# Fitting a nanobody to an Acinetobacter antirestriction protein

The site on this Acinetobacter antirestriction protein mixes aromatic and aliphatic side chains with acidic and polar ones. A binder must cover the oily patches without stranding a charge or a hydrogen-bonding group. The structures and binding effects described here are computed predictions, not experimental measurements.

Target: MSFNFPTTDELNEQGFDKQFLSALTHVKKHMDEDSNTPIHFGAFIYFWERYLFAHADRLSENYKGGSWTLENGFWCLDSNDQFDVHTGYGAKYTVNAMEFSIIVNLFALSHMAITTYQQKGNEFINMLSVNFSDYIKLLLDRSLEKLNTEAIYMVTD

Starting nanobody: EVQLVESGGGLVQAGGSLGLSCSASGLEFEFSAMGWYRQAPGKQREFVARIYGRLLTTYADTVKGRFTISRDNAKNTVYLQMNSLKPEDTAVYYCSSADDDNNRYWGQGTLVTVSS

Predicted structure:
Amino acid sequence: MSFNFPTTDELNEQGFDKQFLSALTHVKKHMDEDSNTPIHFGAFIYFWERYLFAHADRLSENYKGGSWTLENGFWCLDSNDQFDVHTGYGAKYTVNAMEFSIIVNLFALSHMAITTYQQKGNEFINMLSVNFSDYIKLLLDRSLEKLNTEAIYMVTD
Amino acid sequence: EVQLVESGGGLVQAGGSLGLSCSASGLEFEFSAMGWYRQAPGKQREFVARIYGRLLTTYADTVKGRFTISRDNAKNTVYLQMNSLKPEDTAVYYCSSADDDNNRYWGQGTLVTVSS
């Protein structure tokens, strides 16, 4: 899968937070040792991982764990499996691992954003949660490969 | 007070394996970025590996595929598993962390010697 990644200038013009833009560079492989870590990035990653796995376990009975990597700006499950996921009304969609990964990330980030909303001391985690969620949605709109975006939006609604 | 204490260094033959540990205190460990650096005699300290949370890891190109960083938040401990060791891996290995103000902390180091 290859995404049409926006440039830093495009993200800036779309109103993404400057601390988010810095955080996004830290998810790239081979980060420079001298790069500054954004304030609270470690805590953000800690919570993202916890919520990610909780939602992965909840959303599909045939998910049995696996290897996740953070290289596209969100956690991606390395799998060739298909996953059954359900809407709130019980309708079933069968999605591939990338579609499943996007669904799980959107639930995790939404949960983190709700949990941190207007909480003293959690403003940066809230901002990162919202900005990473918006970033995933931007990638979906710009995708070079066909994704089942109907399934993604119907399940995350 | 932040304290980082490395252990597990020693002498090992090329091709062998060695596991390093770093015990941390005086910080919010699970929220901290933890890392390993090394310094060979007469050389500048260089980055080896870093971990955010449990799964977001980064490695220097010279160690990728051979070294694995991990952590145990219940024990406030970060680990470096070193496999397929080479004589050029000989160095003092340092545990490092950064706080919310980007202050960086270092341990005293543990010596790893890889013989041919």
């Amino acid at each position: 899968m290859s995404f049409n990644f926006p440039t830093t200038d495009e993200l800036n013009e779309q109103g993404f937070d400057k601390q988010f833009l810095s955080a996004l560079t830290h998810v790239k492989k081979h980060m420079d040792e001298d790069s500054n870590t954004p304030i609270h990035f470690g805590a953000f990653i800690y919570f993202w991982e916890r919520y990610l796995f909780a939602h992965a376990d909840r959303l599909s009975e045939n998910y049995k764990g696996g290897s996740w990597t953070l290289e596209n700006g969100f956690w991606c499950l390395d799998s060739n499996d298909q996953f059954d996921v359900h809407t709130g009304y019980g309708a079933k969609y069968t999605v591939n691992a990338m579609e499943f990964s996007i669904i799980v990330n959107l639930f995790a980030l939404s949960h983190m954003a709700i949990t941190t909303y207007q909480q003293k001391g959690n403003e940066f985690i809230n901002m990162l949660s919202v900005n990473f969620s918006d970033y995933i949605k931007l990638l979906l709109d710009r995708s070079l490969e066909k994704l089942n975006t109907e399934a993604i939006y119907m399940v995350t609604d | 007070e932040v304290q980082l204490v490395e252990s597990g260094g020693g002498l090992v033959q090329a091709g062998g394996s060695l596991g390093l540990s770093c015990s941390a205190s005086g910080l919010e460990f699970e929220f901290s970025a933890m890392g390993w650096y090394r310094q060979a005699p007469g050389k500048q300290r260089e980055f080896v590996a870093r971990i955010y949370g449990r799964l977001l890891t980064t490695y220097a190109d010279t160690v990728k595929g051979r070294f694995t960083i991990s952590r145990d938040n219940a024990k406030n401990t970060v680990y470096l598993q070193m496999n397929s060791l080479k004589p050029e891996d000989t160095a003092v290995y340092y545990c490092s962390s950064a706080d919310d103000d980007n202050n960086r902390y270092w341990g005293q180091g543990t010596l790893v010697t890889v013989s041919s």

Numbering is sequential along each chain, rather than following an antibody scheme. Every mutation is in the nanobody, and each mutant is compared with the baseline, the best design so far.

## 1. L55->R

What does a positive charge do at this CDR2 position? The mutant ranks far worse, with no reliable pose. L55 lies against the target's E49, F53 and W75, and its backbone hydrogen-bonds to E49. Despite that nearby acid, the aromatic rings probably suit leucine better than a charged group.

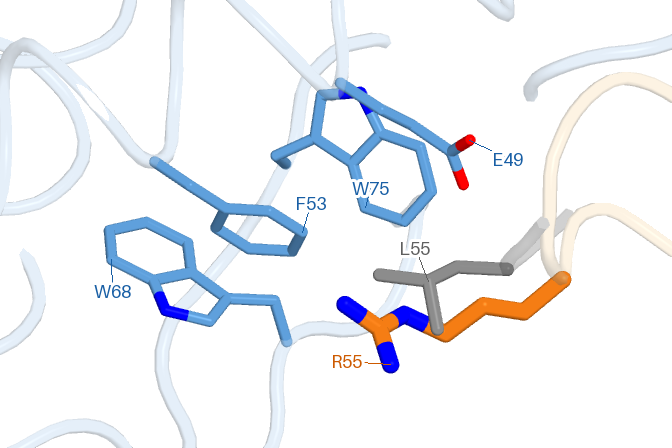
L55->R beside target E49, F53 and W75, with the old side chain gray, the new one orange and target residues blue. Dashes in these pictures mark polar contacts in a single prediction; a bond that most other predictions lack is treated as absent in the text.

## 2. G53->Y

How does a ring fare in place of CDR2's glycine? It brings a large predicted loss and an uncertain pose. G53 only grazes the target's I45, Y46 and E49. Tyrosine may crowd this helix or disturb the loop's shape.

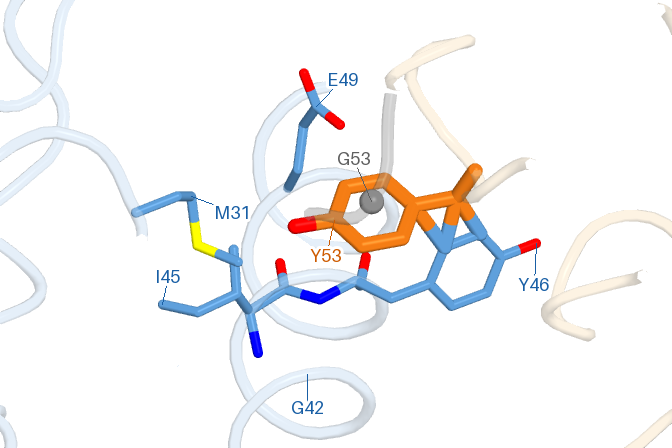
G53->Y near target I45, Y46 and E49.

## 3. L56->W

What follows from enlarging this CDR2 leucine? Predicted affinity falls sharply, and no dependable pose emerges. L56 rests on the target's I45 and L70. Tryptophan is also hydrophobic, but its broad, rigid ring presumably fits that surface poorly.

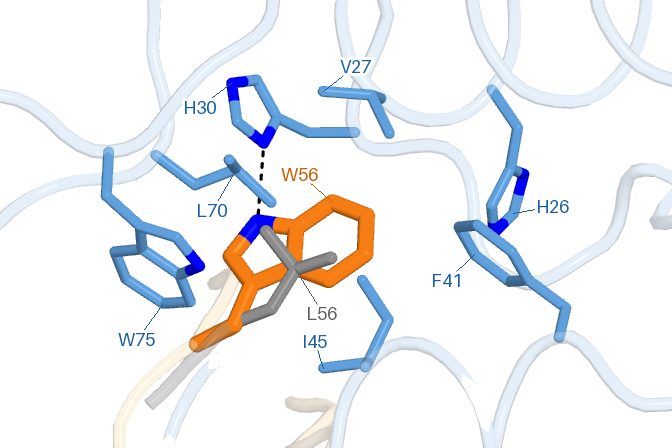
L56->W near target F41, I45, L70 and W75.

## 4. Y52->N

Can a small amide replace this CDR2 tyrosine? The mutant is far inferior by the score and cannot be placed with confidence. Y52 covers the target's F41 and I45, and short, polar asparagine likely leaves them without a nonpolar partner.

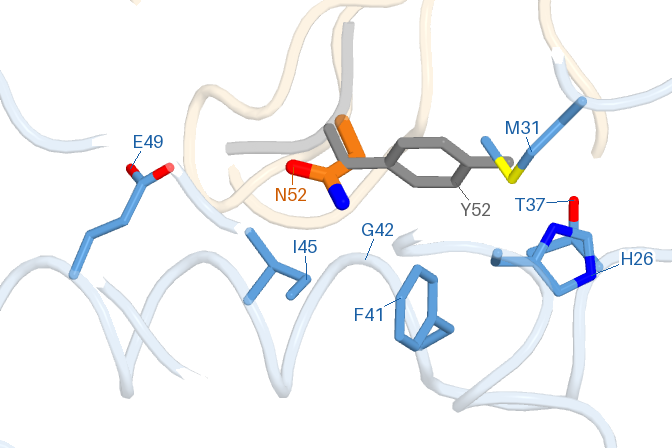
Y52->N, laid onto the baseline pose, near target F41, G42 and I45.

## 5. Y52->L

What about an aliphatic side chain there? The ranking is about level. Leucine keeps the target's F41 and I45 and adds M31 and G42. As the pose shifts, the binder's R50 also meets target M31, while the backbone hydrogen bond from binder F31 to target A43 disappears. Gains and losses seem to cancel, and the baseline keeps tyrosine.

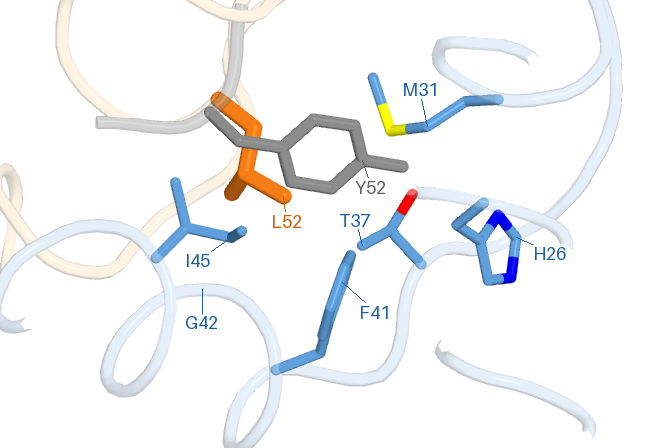
Y52->L near target M31, F41, G42 and I45.

## 6. R54->A + L56->I

What happens when CDR2 trades an arginine for alanine and a leucine for its isomer? The pair is predicted to weaken binding greatly, leaving no trustworthy pose. In the baseline, R54's backbone bonds to the target's E49, and L56 sits on target I45 and L70. This mutant alone cannot show which change is responsible.

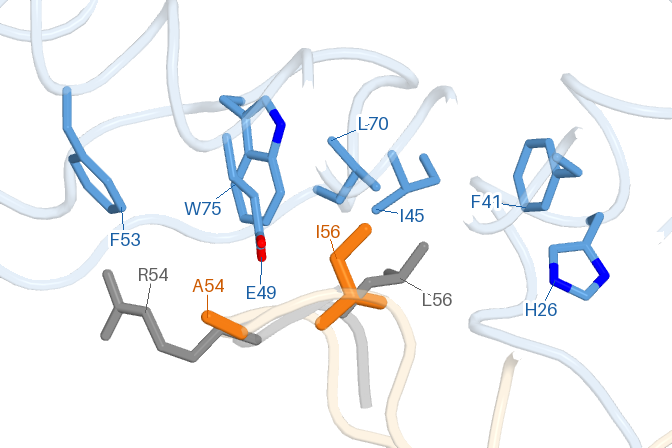
R54->A + L56->I near target I45, E49 and L70.

## 7. R54->A

What does the alanine do alone? Predicted binding is essentially unchanged, and the baseline stands. The hydrogen bond to the target's E49 survives because it uses the backbone. That points to L56->I as the likely cause of the previous loss, perhaps because isoleucine branches closer to the main chain.

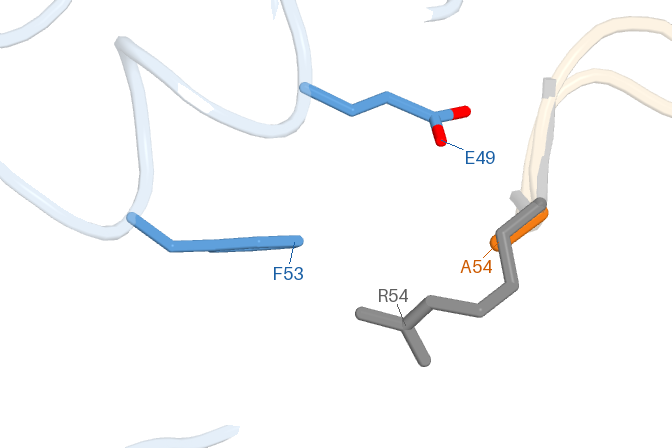
R54->A near target E49 and F53.

## 8. Y59->F

How does removing a hydroxyl late in CDR2 affect the design? The mutant ranks better and becomes the baseline. Y59 only brushes the target's H30, and phenylalanine has no consistent partner, so the contacts do not explain the gain.

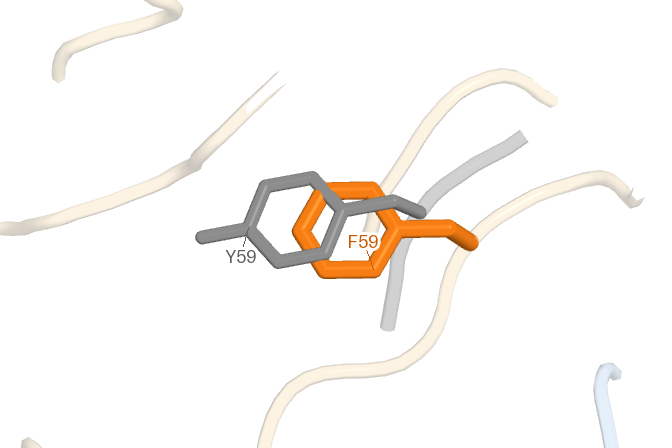
Y59->F, with no target residue close enough to draw.

## 9. R50->K

Does it matter which cation begins CDR2? Lysine is predicted to strengthen binding and is carried forward. Arginine skims the target's H26, M31 and D32, whereas lysine forms a salt bridge with target D34. Binder Y52 also gains target G42, and binder N102 hydrogen-bonds to the backbone of target T37, though binder L56 loses target W75. The compact amine may reach an acid more easily than guanidinium does.

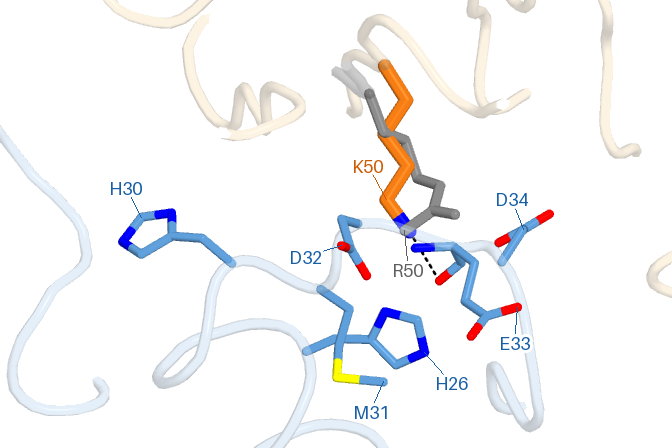
R50->K near target H26, M31, D32 and D34.

## 10. G53->S

How does a small side chain fare at position 53? Predicted affinity drops steeply, with no credible pose. Glycine lies just within reach of the target's I45 and E49. Since serine fares like tyrosine, the loop probably needs either the empty space or a backbone bend that glycine adopts easily.

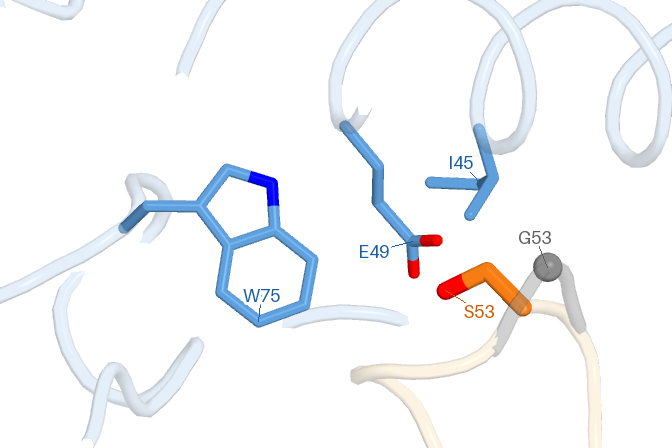
G53->S, laid onto the baseline pose, near target I45, E49 and W75.

## 11. R104->K

What does an arginine-to-lysine swap do in CDR3? This one is a predicted loss. R104 forms a salt bridge with the target's D34, while lysine, perhaps for lack of reach, finds no stable partner. The pose moves, bringing binder F47 and K50 onto target Q14 and restoring the bond from binder F31 to target A43. However, binder Y52, L56 and T58 lose target G42, F41 and H30, respectively.

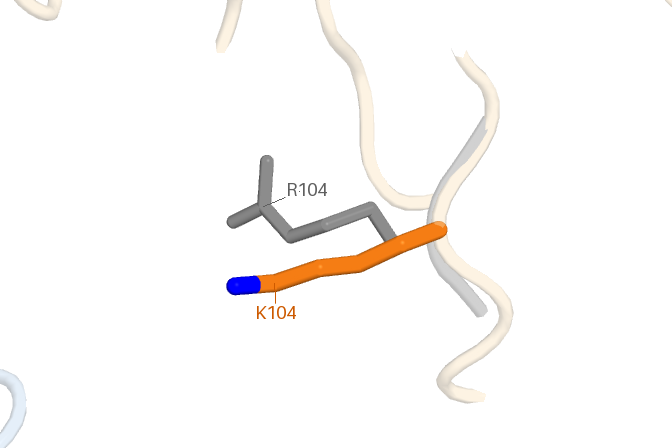
R104->K, with the old binder laid onto the new pose and no target residue close enough to draw.

## 12. T58->P + D101->E

What comes of a proline in CDR2 and a longer acid in CDR3? The mutant ranks much worse. In a shifted pose, position 58 leaves the target's H30 for Q14 and F16, and position 101 trades faint contact with target I39 and H40 for faint contact with F3. Binder F47 and Y52 reach target Q14, but Y52 loses target G42, binder L56 loses target F41, and binder D100 loses its backbone bond to target H40. Proline may strain the backbone, though neither mutation can be blamed individually.

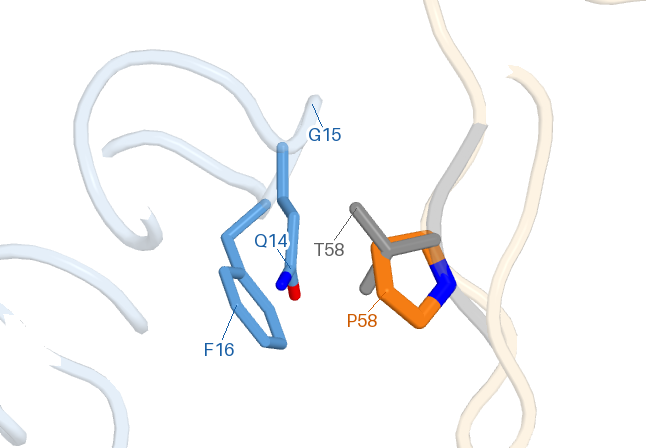
T58->P, with the old binder laid onto the new pose, near target Q14, G15 and F16.

## 13. T58->G + F59->Y

How does glycine at 58 fare with tyrosine back at 59? The mutant is superior by the score and becomes the baseline. The pose shifts, position 58 leaves the target's H30 to skim Q14, G15 and F16, and Y59 makes a backbone-to-backbone hydrogen bond with target Q14. Binder F47 settles against Q14 too, while binder K50 hydrogen-bonds to it and forms a salt bridge with target E10. CDR3 gives up its bonds to the backbones of target H40 and T37. Glycine may allow this approach, but the gain belongs to the pair.

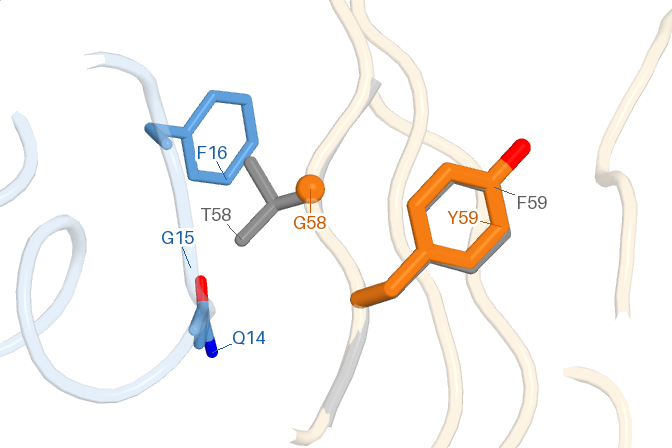
T58->G + F59->Y, with the old binder laid onto the new pose, near target Q14, G15 and F16.

## 14. L56->G

What if position 56 has no side chain? The predicted loss is large, and the pose becomes unreliable. L56 now nestles among the target's F16, F20, F41, I45, L70 and W75, a hydrophobic pocket that glycine would leave empty. With the tryptophan and isoleucine results, this suggests that both volume and shape matter.

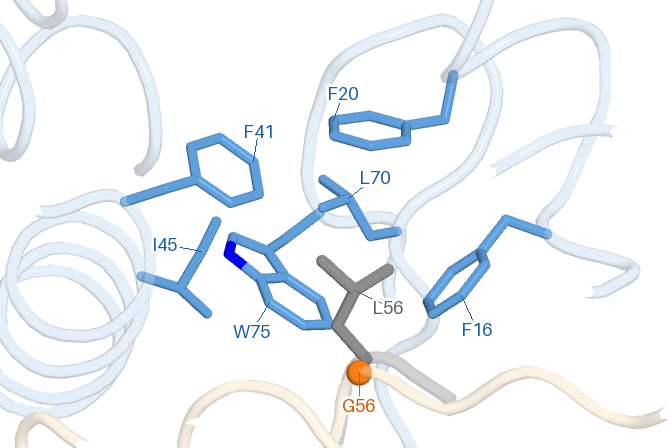
L56->G, laid onto the baseline pose, among target F16, F20, F41, I45, L70 and W75.

## 15. Y59->R

Can arginine stand in for the restored tyrosine? The two rank about equally, so tyrosine stays. Both make the same backbone hydrogen bond with the target's Q14, which suggests that the side chain matters little in this pose.

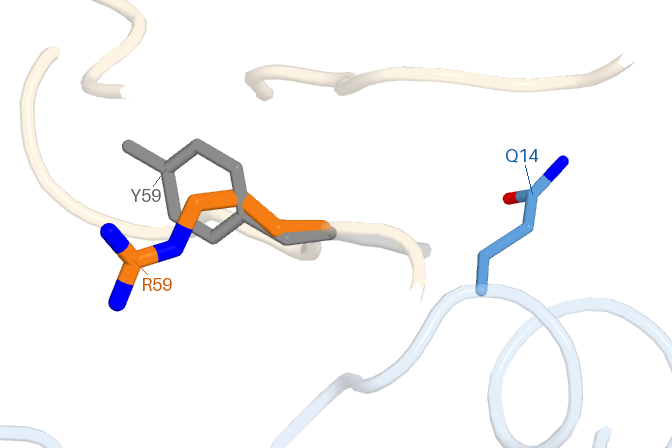
Y59->R beside target Q14.

## 16. F31->T

How does a small polar residue compare with CDR1's phenylalanine? Predicted affinity falls. F31 lies across the target's A43, Y46 and F47. Threonine keeps the first two but loses target F47, so the missing ring-to-ring contact is a plausible cause.

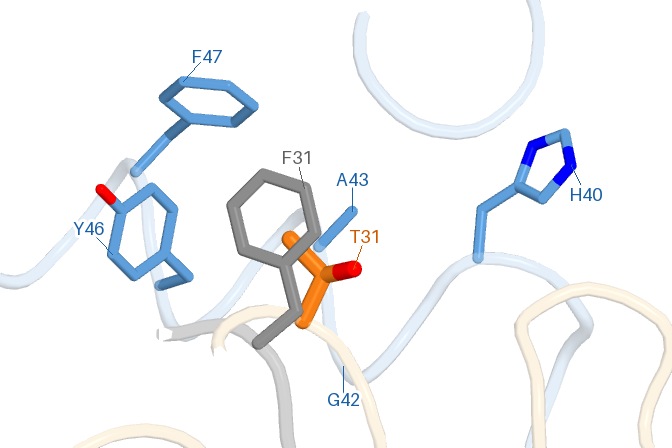
F31->T near target A43, Y46 and F47.

## 17. R54->S

What does a hydroxyl do at position 54? Predicted binding holds steady, and arginine remains. Serine keeps the backbone bond to the target's E49 and adds a side-chain hydrogen bond to it. That extra bond may merely replace one with water.

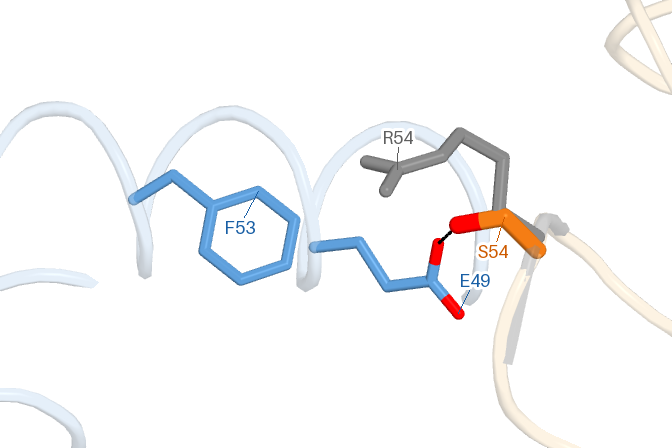
R54->S near target E49 and F53.

## 18. Y52->L

How does leucine at 52 fare in the current baseline? This time it is predicted to weaken binding greatly. Leucine keeps the target's F41, G42 and I45 but exchanges F16 for M31 and T37. The pose shifts, binder F47 moves from target Q14 to E33, and binder K50 loses its bonds to target E10 and Q14. The ring seems to support the newer pose, so a swap that is neutral in one background can be costly in another.

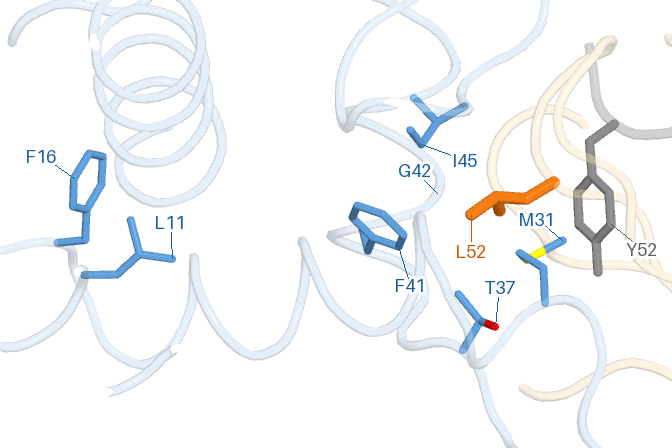
Y52->L near target F16, M31, T37, F41 and I45.

## What this target asks of a binder

The best design is mutant 13, which ranks far better than the start and has a confidently predicted interface. Because position 59 returns to tyrosine, its net changes are R50->K + T58->G.

Final nanobody: EVQLVESGGGLVQAGGSLGLSCSASGLEFEFSAMGWYRQAPGKQREFVAKIYGRLLTGYADTVKGRFTISRDNAKNTVYLQMNSLKPEDTAVYYCSSADDDNNRYWGQGTLVTVSS

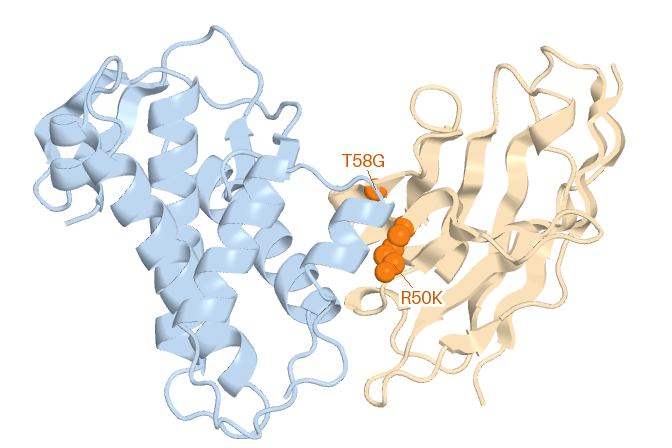
The final complex, with the target pale blue, the binder pale orange and side chains that differ from the start as orange spheres.

The predictions favor a closely fitted hydrophobic CDR2. They want leucine at 56 in the pocket around target F41, I45 and L70, leucine at 55 against target F53 and W75, tyrosine at 52 over target F16, F41 and I45, and glycine at 53. In CDR1, they favor phenylalanine at 31 against target Y46 and F47.

At the polar edge, they favor lysine at 50, reaching target E10 and Q14, together with glycine at 58 and tyrosine at 59. Positions 54 and 59 bond through their backbones to target E49 and Q14, and they tolerate the side chains tried in this pose. Arginine is preferred to lysine at 104, although that comparison comes from an earlier pose.

The predictions argue against a side chain at 53, a charge at 55, a change of size or branching at 56, the loss of the ring at 31 or 52, and proline at 58 combined with glutamate at 101.